The surface this binder covered was a patch of helices and loops on an MGMT family protein from Acidimicrobiia. One target helix presented positively charged arginines beside small and nonpolar residues, while the neighboring loops offered a polar, charged stretch and a more hydrophobic one.

Target sequence: MSSVPVDEGGRTFTERVYSTIESLAEGEVATYGEIAADAGRPGAARAVGRILANSDGLPWWRVVTREGRLVPGLEDEHALRLAREGLAVRHNRVVRSSGAKPE

The starting design, a 75-residue minibinder: SEVEKMKKELKELLDKLEDIFEEMGIDDHDSIAMYHYFVVELKKAKTPEELEKIKEEMTKKFIEKVKEKLKKLNQ

Predicted starting complex, target first:
């Protein structure tokens, strides 16, 4: 049995949020709540939003609200970045194929 | 400098407003994106005039969200 280095078991929620967001590929989006749950704290969407906003270098345009809404006041840049990645945006919302409603 | 001092003060205000939202259970997803917007706007601002406009907008948006929550509690 070997001693486990702190860096394997020492990740904070903030570090898990960074890792989750960094794992989003071009053309993928996630909601703040999905990221919170994946990072180990379901229900902590607000904390994810705070972490993301204070970060540098994360692909922030790939994180949207559950309704698919873009960041208020930044909608033009947000939509442009999503469109470059092949995501449809209508009325400042990314179109997500969740399968809940027929088109 | 005046601009950097104002940015620090407004960031502290923004963080306090965010803490109040959390305590009140304001959990709509648009309010989360609103925090991101204001952090970006504070970083971009270059003049005291721009910072005053950001403060006014923050205050207005905060009040709107609190009013929405209070209406839901009265339903």
């Amino acid at each position: 049995m070997s001693s486990v280095p702190v860096d394997e078991g020492g990740r904070t929620f903030t570090e898990r949020v960074y890792s989750t967001i960094e794992s989003l590929a071009e053309g993928e989006v996630a909601t703040y709540g999905e990221i919170a749950a994946d990072a180990g704290r379901p229900g902590a969407a607000r904390a994810v939003g705070r972490i993301l906003a204070n970060s540098d270098g994360l692909p922030w345009w790939r994180v949207v609200t559950r309704e698919g809404r873009l960041v208020p006041g930044l909608e033009d840049e947000h939509a442009l970045r999503l469109a470059r990645e092949g995501l449809a945006v209508r009325h400042n919302r990314v179109v997500r194929s969740s399968g809940a409603k027929p088109e | 400098s005046e601009v950097e001092k104002m940015k620090k003060e407004l960031k502290e205000l923004l963080d306090k407003l965010e803490d109040i939202f959390e305590e009140m259970g304001i959990d709509d997803h648009d309010s989360i994106a609103m925090y991101h917007y204001f952090v970006v706007e504070l970083k971009k601002a270059k003049t005291p005039e721009e910072l005053e406009k950001i403060k006014e907008e923050m205050t207005k948006k905060f009040i709107e969200k609190v009013k929405e929550k209070l209406k839901k509690l009265n339903q």

Every structure and every verdict on binding here was computed from a modeled interface, not measured. The binder met the target mainly through its first two helices. Each candidate carried one replacement, chosen by a script, and was compared with the parent, meaning the best design up to that point.

## Candidate 1: Y35Q

With Y35Q, in the binder's second helix, predicted binding was unchanged. Tyr35 had rested against the target's Arg50 and Ala53 and hydrogen-bonded to Asn54. Glutamine kept the Arg50 contact and bonded to the backbone of target Arg46 instead. Some contacts elsewhere disappeared, including the salt bridge from binder Asp15 to Arg50, so the new bond may have offset the losses. Tyrosine stayed.

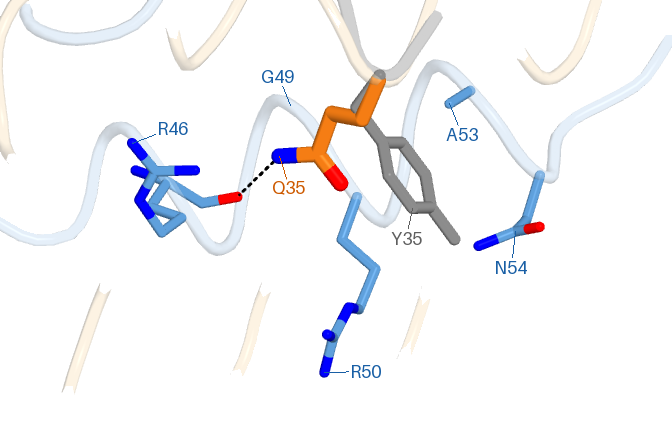
The Y35Q replacement, with the old side chain in gray, the new one in orange, and target residues including Arg46, Arg50, Ala53 and Asn54 in blue. Throughout, dashed lines are the polar contacts of just the one model drawn; the discussion ignores those that don't recur across predictions.

## Candidate 2: I32M

I32M, also in the second helix, was expected neither to help nor to hurt. Isoleucine had nestled against the target's Tyr32, Ala45 and Arg46, and methionine retained all but Ala45. A more flexible nonpolar side chain apparently did much the same job, and the parent was kept.

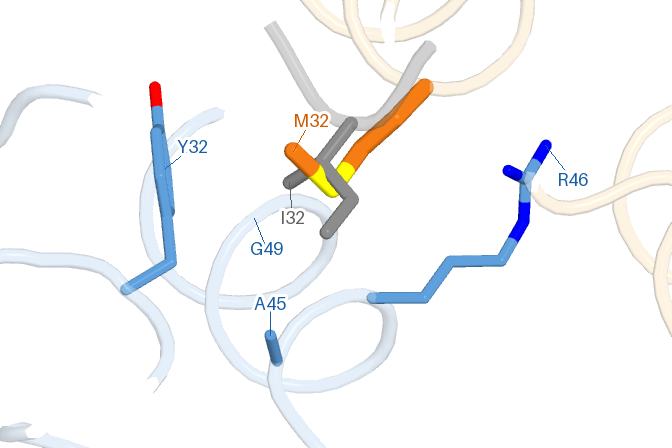
The binder's I32M replacement beside target Tyr32, Ala45, Arg46 and Gly49.

## Candidate 3: H36F

One helical turn along, H36F gave about as good a predicted binder as the parent. His36 had lain against target Leu52, Ala53 and Trp60, and phenylalanine added Val71 to these. Although a nonpolar ring suited such neighbors chemically, the added contact brought no clear gain, and the replacement was not adopted.

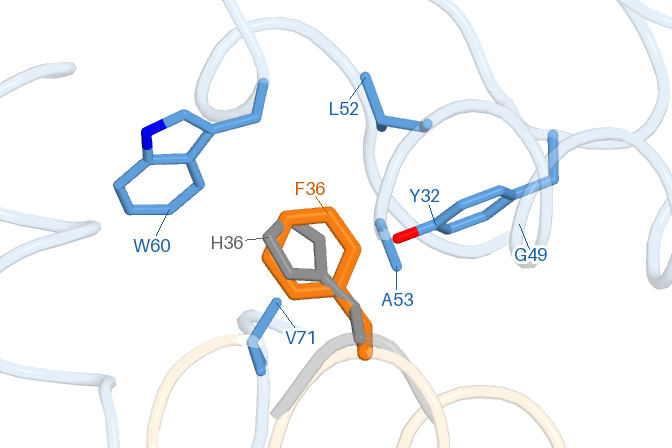
H36F with surrounding target residues, including Leu52, Ala53, Trp60 and Val71.

## Candidate 4: Y35H

Y35H reduced predicted binding. Where tyrosine had reached from the second helix to target Arg50, Ala53 and Asn54, the histidine design could not be placed reliably, leaving no new contacts to interpret. Since glutamine had been tolerated here, losing the tyrosine ring was not a sufficient explanation. Perhaps the short, rigid histidine could make neither tyrosine's hydrogen bond nor glutamine's.

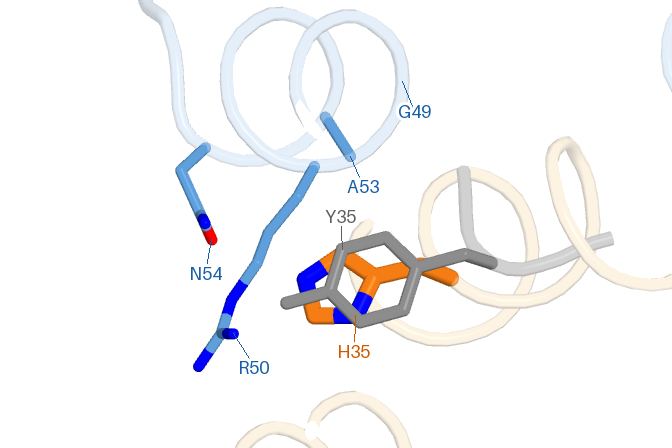
Y35H shown with target Gly49, Arg50, Ala53 and Asn54.

## Candidate 5: V40W

Predicted binding held steady after V40W, farther down the second helix. Both valine and the much larger tryptophan leaned on target Leu74. The position seemed to have room for bulk, but the extra ring surface found no new partner, and valine remained.

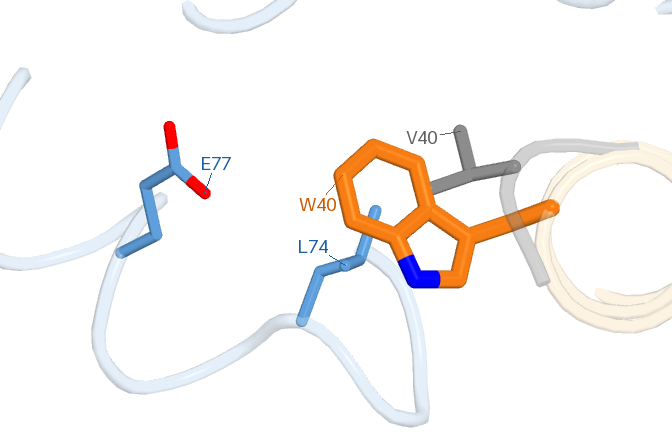
V40W alongside target Leu74 and Glu77.

## Candidate 6: D15Y

D15Y, in the first helix, produced a poorer predicted binder. Asp15 had sat against target Arg50 and formed a salt bridge with it, whereas the tyrosine design had no dependable modeled arrangement. Removing a negative charge beside an arginine plausibly contributed. However, Y35Q had lost the same bridge without a penalty, so tyrosine's bulk may also have mattered.

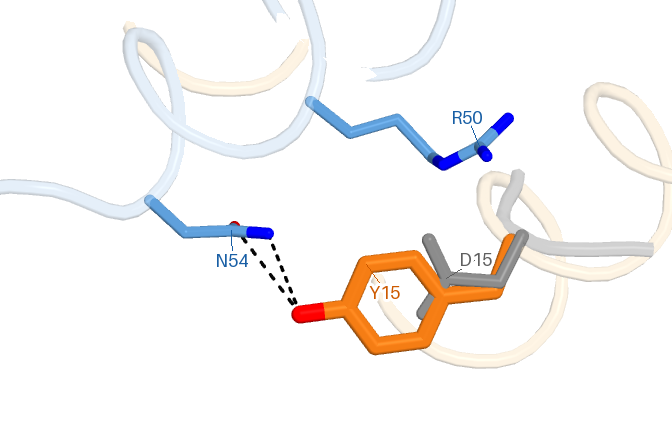
D15Y near target Arg50 and Asn54.

## Candidate 7: S31I

By the model, the candidate carrying S31I was less likely to bind. Ser31, early in the second helix, had hydrogen-bonded to target Arg46, which the binder's Glu18, Phe21, Ile26 and Ile32 also contacted. With isoleucine, the complex was too uncertain to read. A branched side chain with no hydroxyl could not supply serine's bond, and it may have crowded this closely surrounded arginine.

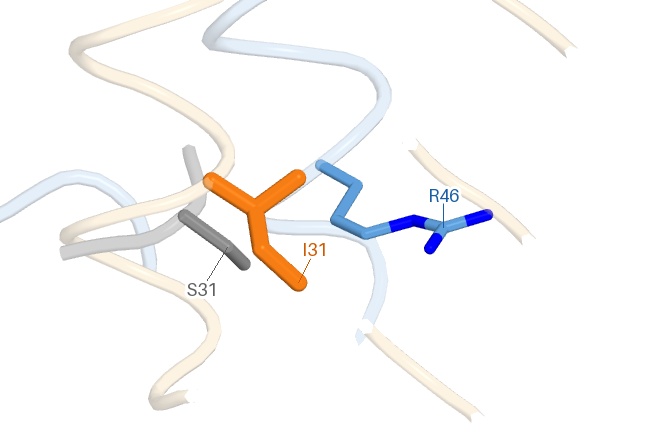
S31I next to target Arg46.

## Candidate 8: E22Y

The first-helix replacement E22Y made no real difference to predicted binding. Glutamate had only grazed target Arg46, and tyrosine did likewise. Elsewhere, binder His29 shifted from target Arg66 to Arg69, binder Asp30 lost its salt bridge to Arg69, and binder Ile32 lost touch with target Ala45. These changes had little net effect, and the parent stood.

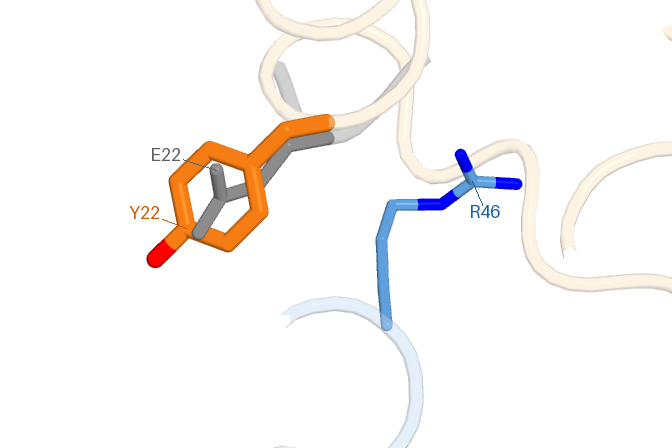
E22Y shown with target Arg46.

## Candidate 9: D30A

D30A, near the start of the second helix, left predicted binding where it was. Asp30 had formed a salt bridge with target Arg69 while sitting close to the negatively charged Glu67. Alanine made no lasting target contact, and binder Asp15 gained a backbone hydrogen bond with target Arg50. Removing an attraction and a repulsion together may have roughly canceled out. Aspartate was retained.

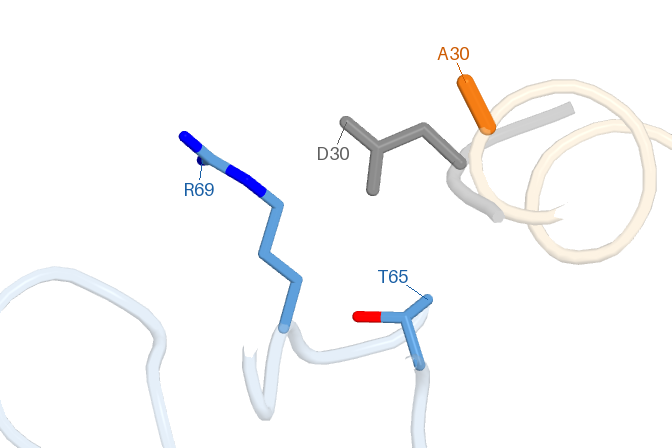
D30A beside target Thr65 and Arg69.

## Candidate 10: H36L

The H36L candidate was neither more nor less likely to bind, by the model. Leucine kept histidine's contact with target Ala53 but exchanged Leu52 and Trp60 for Tyr32, while binder His29 lost its contact with target Thr65. In this parent, position 36 apparently did not require a ring. Histidine stayed in place.

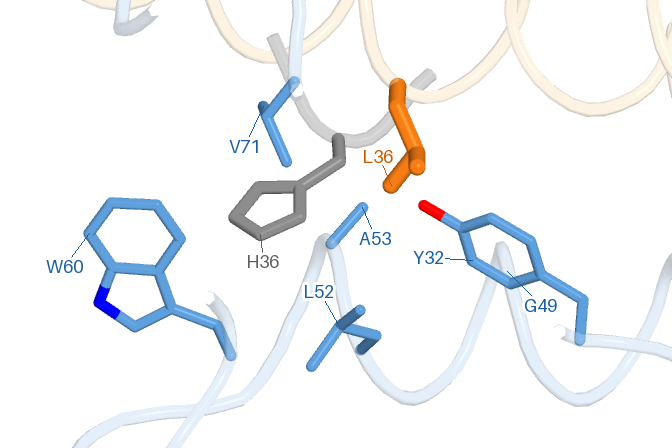
H36L among target residues including Tyr32, Leu52, Ala53 and Trp60.

## Candidate 11: E22L

Back in the first helix, E22L left predicted binding unchanged and was not carried forward. Like glutamate and tyrosine, leucine scarcely reached target Arg46. Similar results for acidic, aromatic and aliphatic side chains suggested that position 22 lay at the margin of the interface.

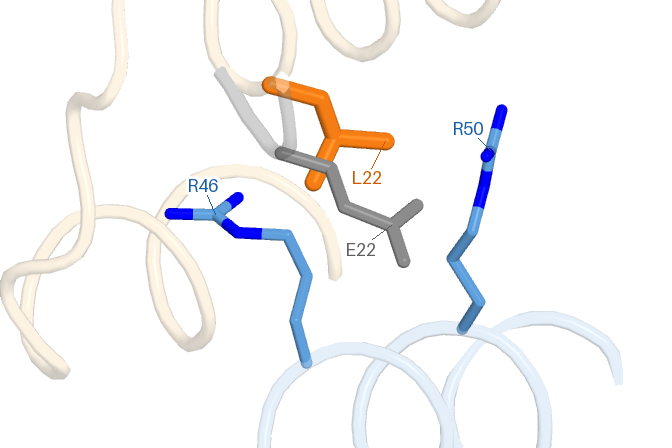
E22L with target Arg46 and Arg50.

## Candidate 12: H29E

H29E, at the start of the second helix, greatly improved predicted binding. Histidine had rested against the target loop residues Thr65 and Arg66. Glutamate preserved those contacts, added target Tyr32, and hydrogen-bonded to the backbone of Gly33 and Arg66.

A carboxylate is a good acceptor for backbone NH groups, which are held in place by the fold and move less than long surface side chains. The gain probably arose because glutamate bridged a target helix and loop through such bonds. This candidate became the parent.

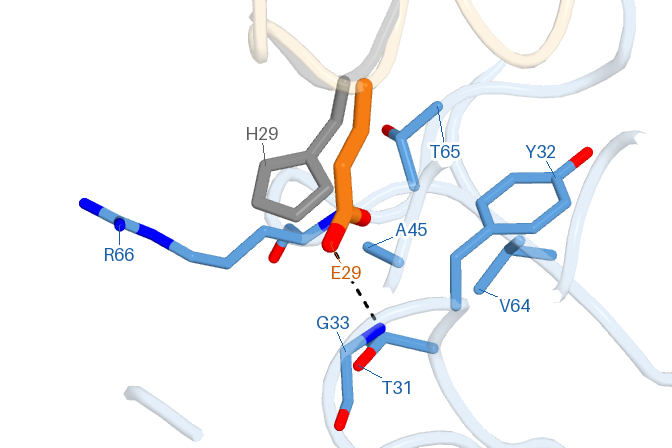
H29E surrounded by target residues including Tyr32, Gly33, Thr65 and Arg66.

## Candidate 13: E29I

Replacing the new glutamate through E29I gave a far poorer predicted binder. Isoleucine touched only target Thr65, losing Tyr32, Arg66 and the backbone hydrogen bonds, which its hydrocarbon side chain could not form. New contacts from binder Ala33 to target Pro72 and from binder His36 to target Leu52 did not compensate, nor did relief of the repulsion between binder Asp30 and target Glu67. This supported the proposed role of the carboxylate, and Glu29 was kept.

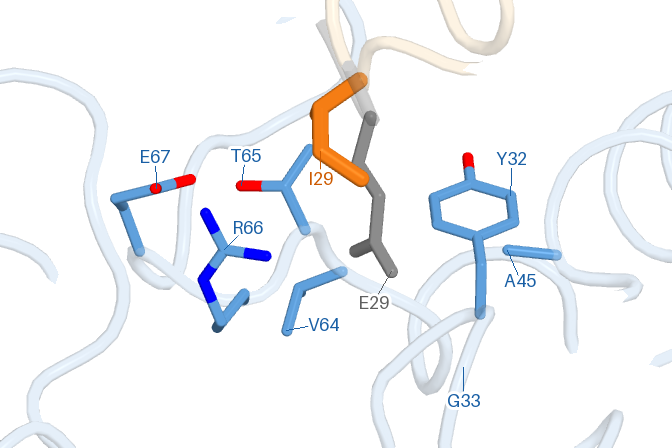
E29I with target residues including Tyr32, Gly33, Thr65, Arg66 and Glu67.

## Candidate 14: K43R

K43R, late in the second helix, had no appreciable effect on predicted binding. Lysine had just brushed target Ala53 and Ser55, whereas arginine hydrogen-bonded to the Ala53 backbone. A bond at the rim of an interface competes with water, which may explain why this one added so little. The parent kept its lysine.

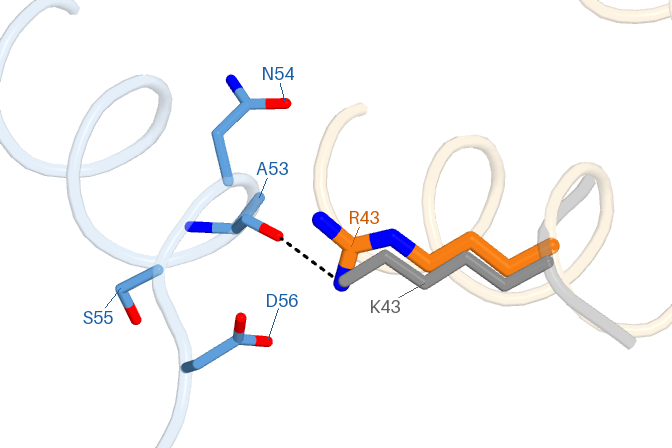
K43R near target Ala53, Asn54, Ser55 and Asp56.

## Candidate 15: H36F

Tried again on the parent containing Glu29, H36F was expected to hurt. Here His36 contacted target Ala53, Trp60 and Val71, and phenylalanine kept these while adding Leu52 and Leu74. The contacts did not explain the decline. A replacement that had been neutral in one parent was unfavorable in another, so histidine remained.

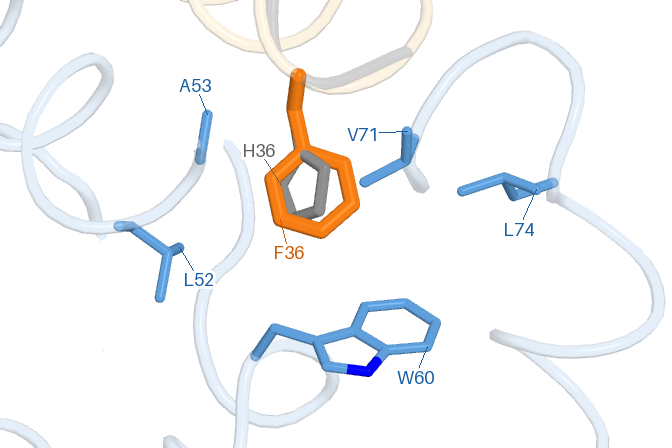
H36F beside target Leu52, Ala53, Trp60, Val71 and Leu74.

## Candidate 16: M34Q

M34Q, in the second helix, yielded a better predicted binder and was carried forward. Methionine and glutamine both made only glancing contact with target Pro72, so direct contacts did not account for the improvement. A polar amide may have suited a partly exposed position better, but that remained conjecture.

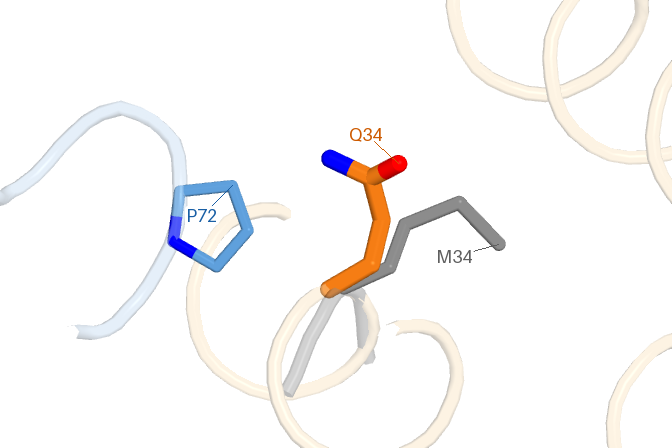
M34Q next to target Pro72.

## The final design

The best design combined H29E and M34Q. It was a far better predicted binder than the starting design, and its interface was modeled with confidence.

Final sequence: SEVEKMKKELKELLDKLEDIFEEMGIDDEDSIAQYHYFVVELKKAKTPEELEKIKEEMTKKFIEKVKEKLKKLNQ

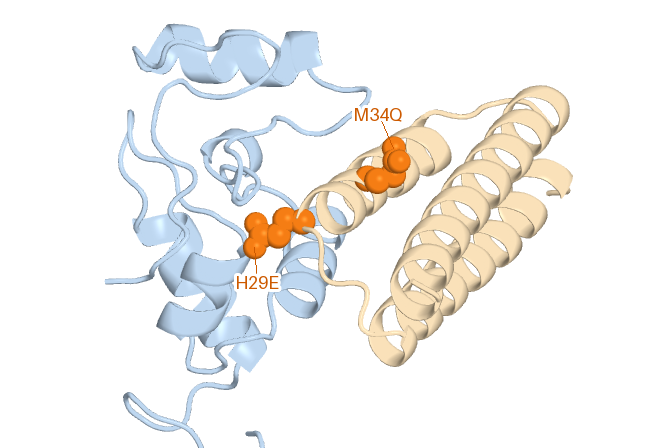
The whole final complex, with the target in pale blue, the binder in pale orange, and the side chains changed by H29E and M34Q as orange spheres.

## What this target wanted from a binder

Above all, the predictions favored glutamate at binder position 29, where it could hydrogen-bond to the backbone of target Gly33 and Arg66. They also preferred glutamine to methionine at position 34, for reasons that were unclear.

Around the target's Arg46 and Arg50, the favored design kept acidic side chains at binder positions 15, 18 and 19, Phe21 against Arg46, and a small hydrogen-bonding serine at 31. Position 35 accepted tyrosine or glutamine. Nonpolar contact came from binder Ile32, Ala33, Tyr37, Val39 and Val40, with histidine the safest choice at 36, facing target Trp60. Positions 18, 19, 21, 33, 37 and 39 were never varied, so their roles rested on modeled contacts alone.

The predictions argued against isoleucine at 29 or 31, tyrosine at 15, histidine at 35 and, once Glu29 was present, phenylalanine at 36. The replacements tried at 22, 30, 32, 40 and 43 made little difference. Overall, the model favored a well-placed polar group over added bulk or hydrophobic contact.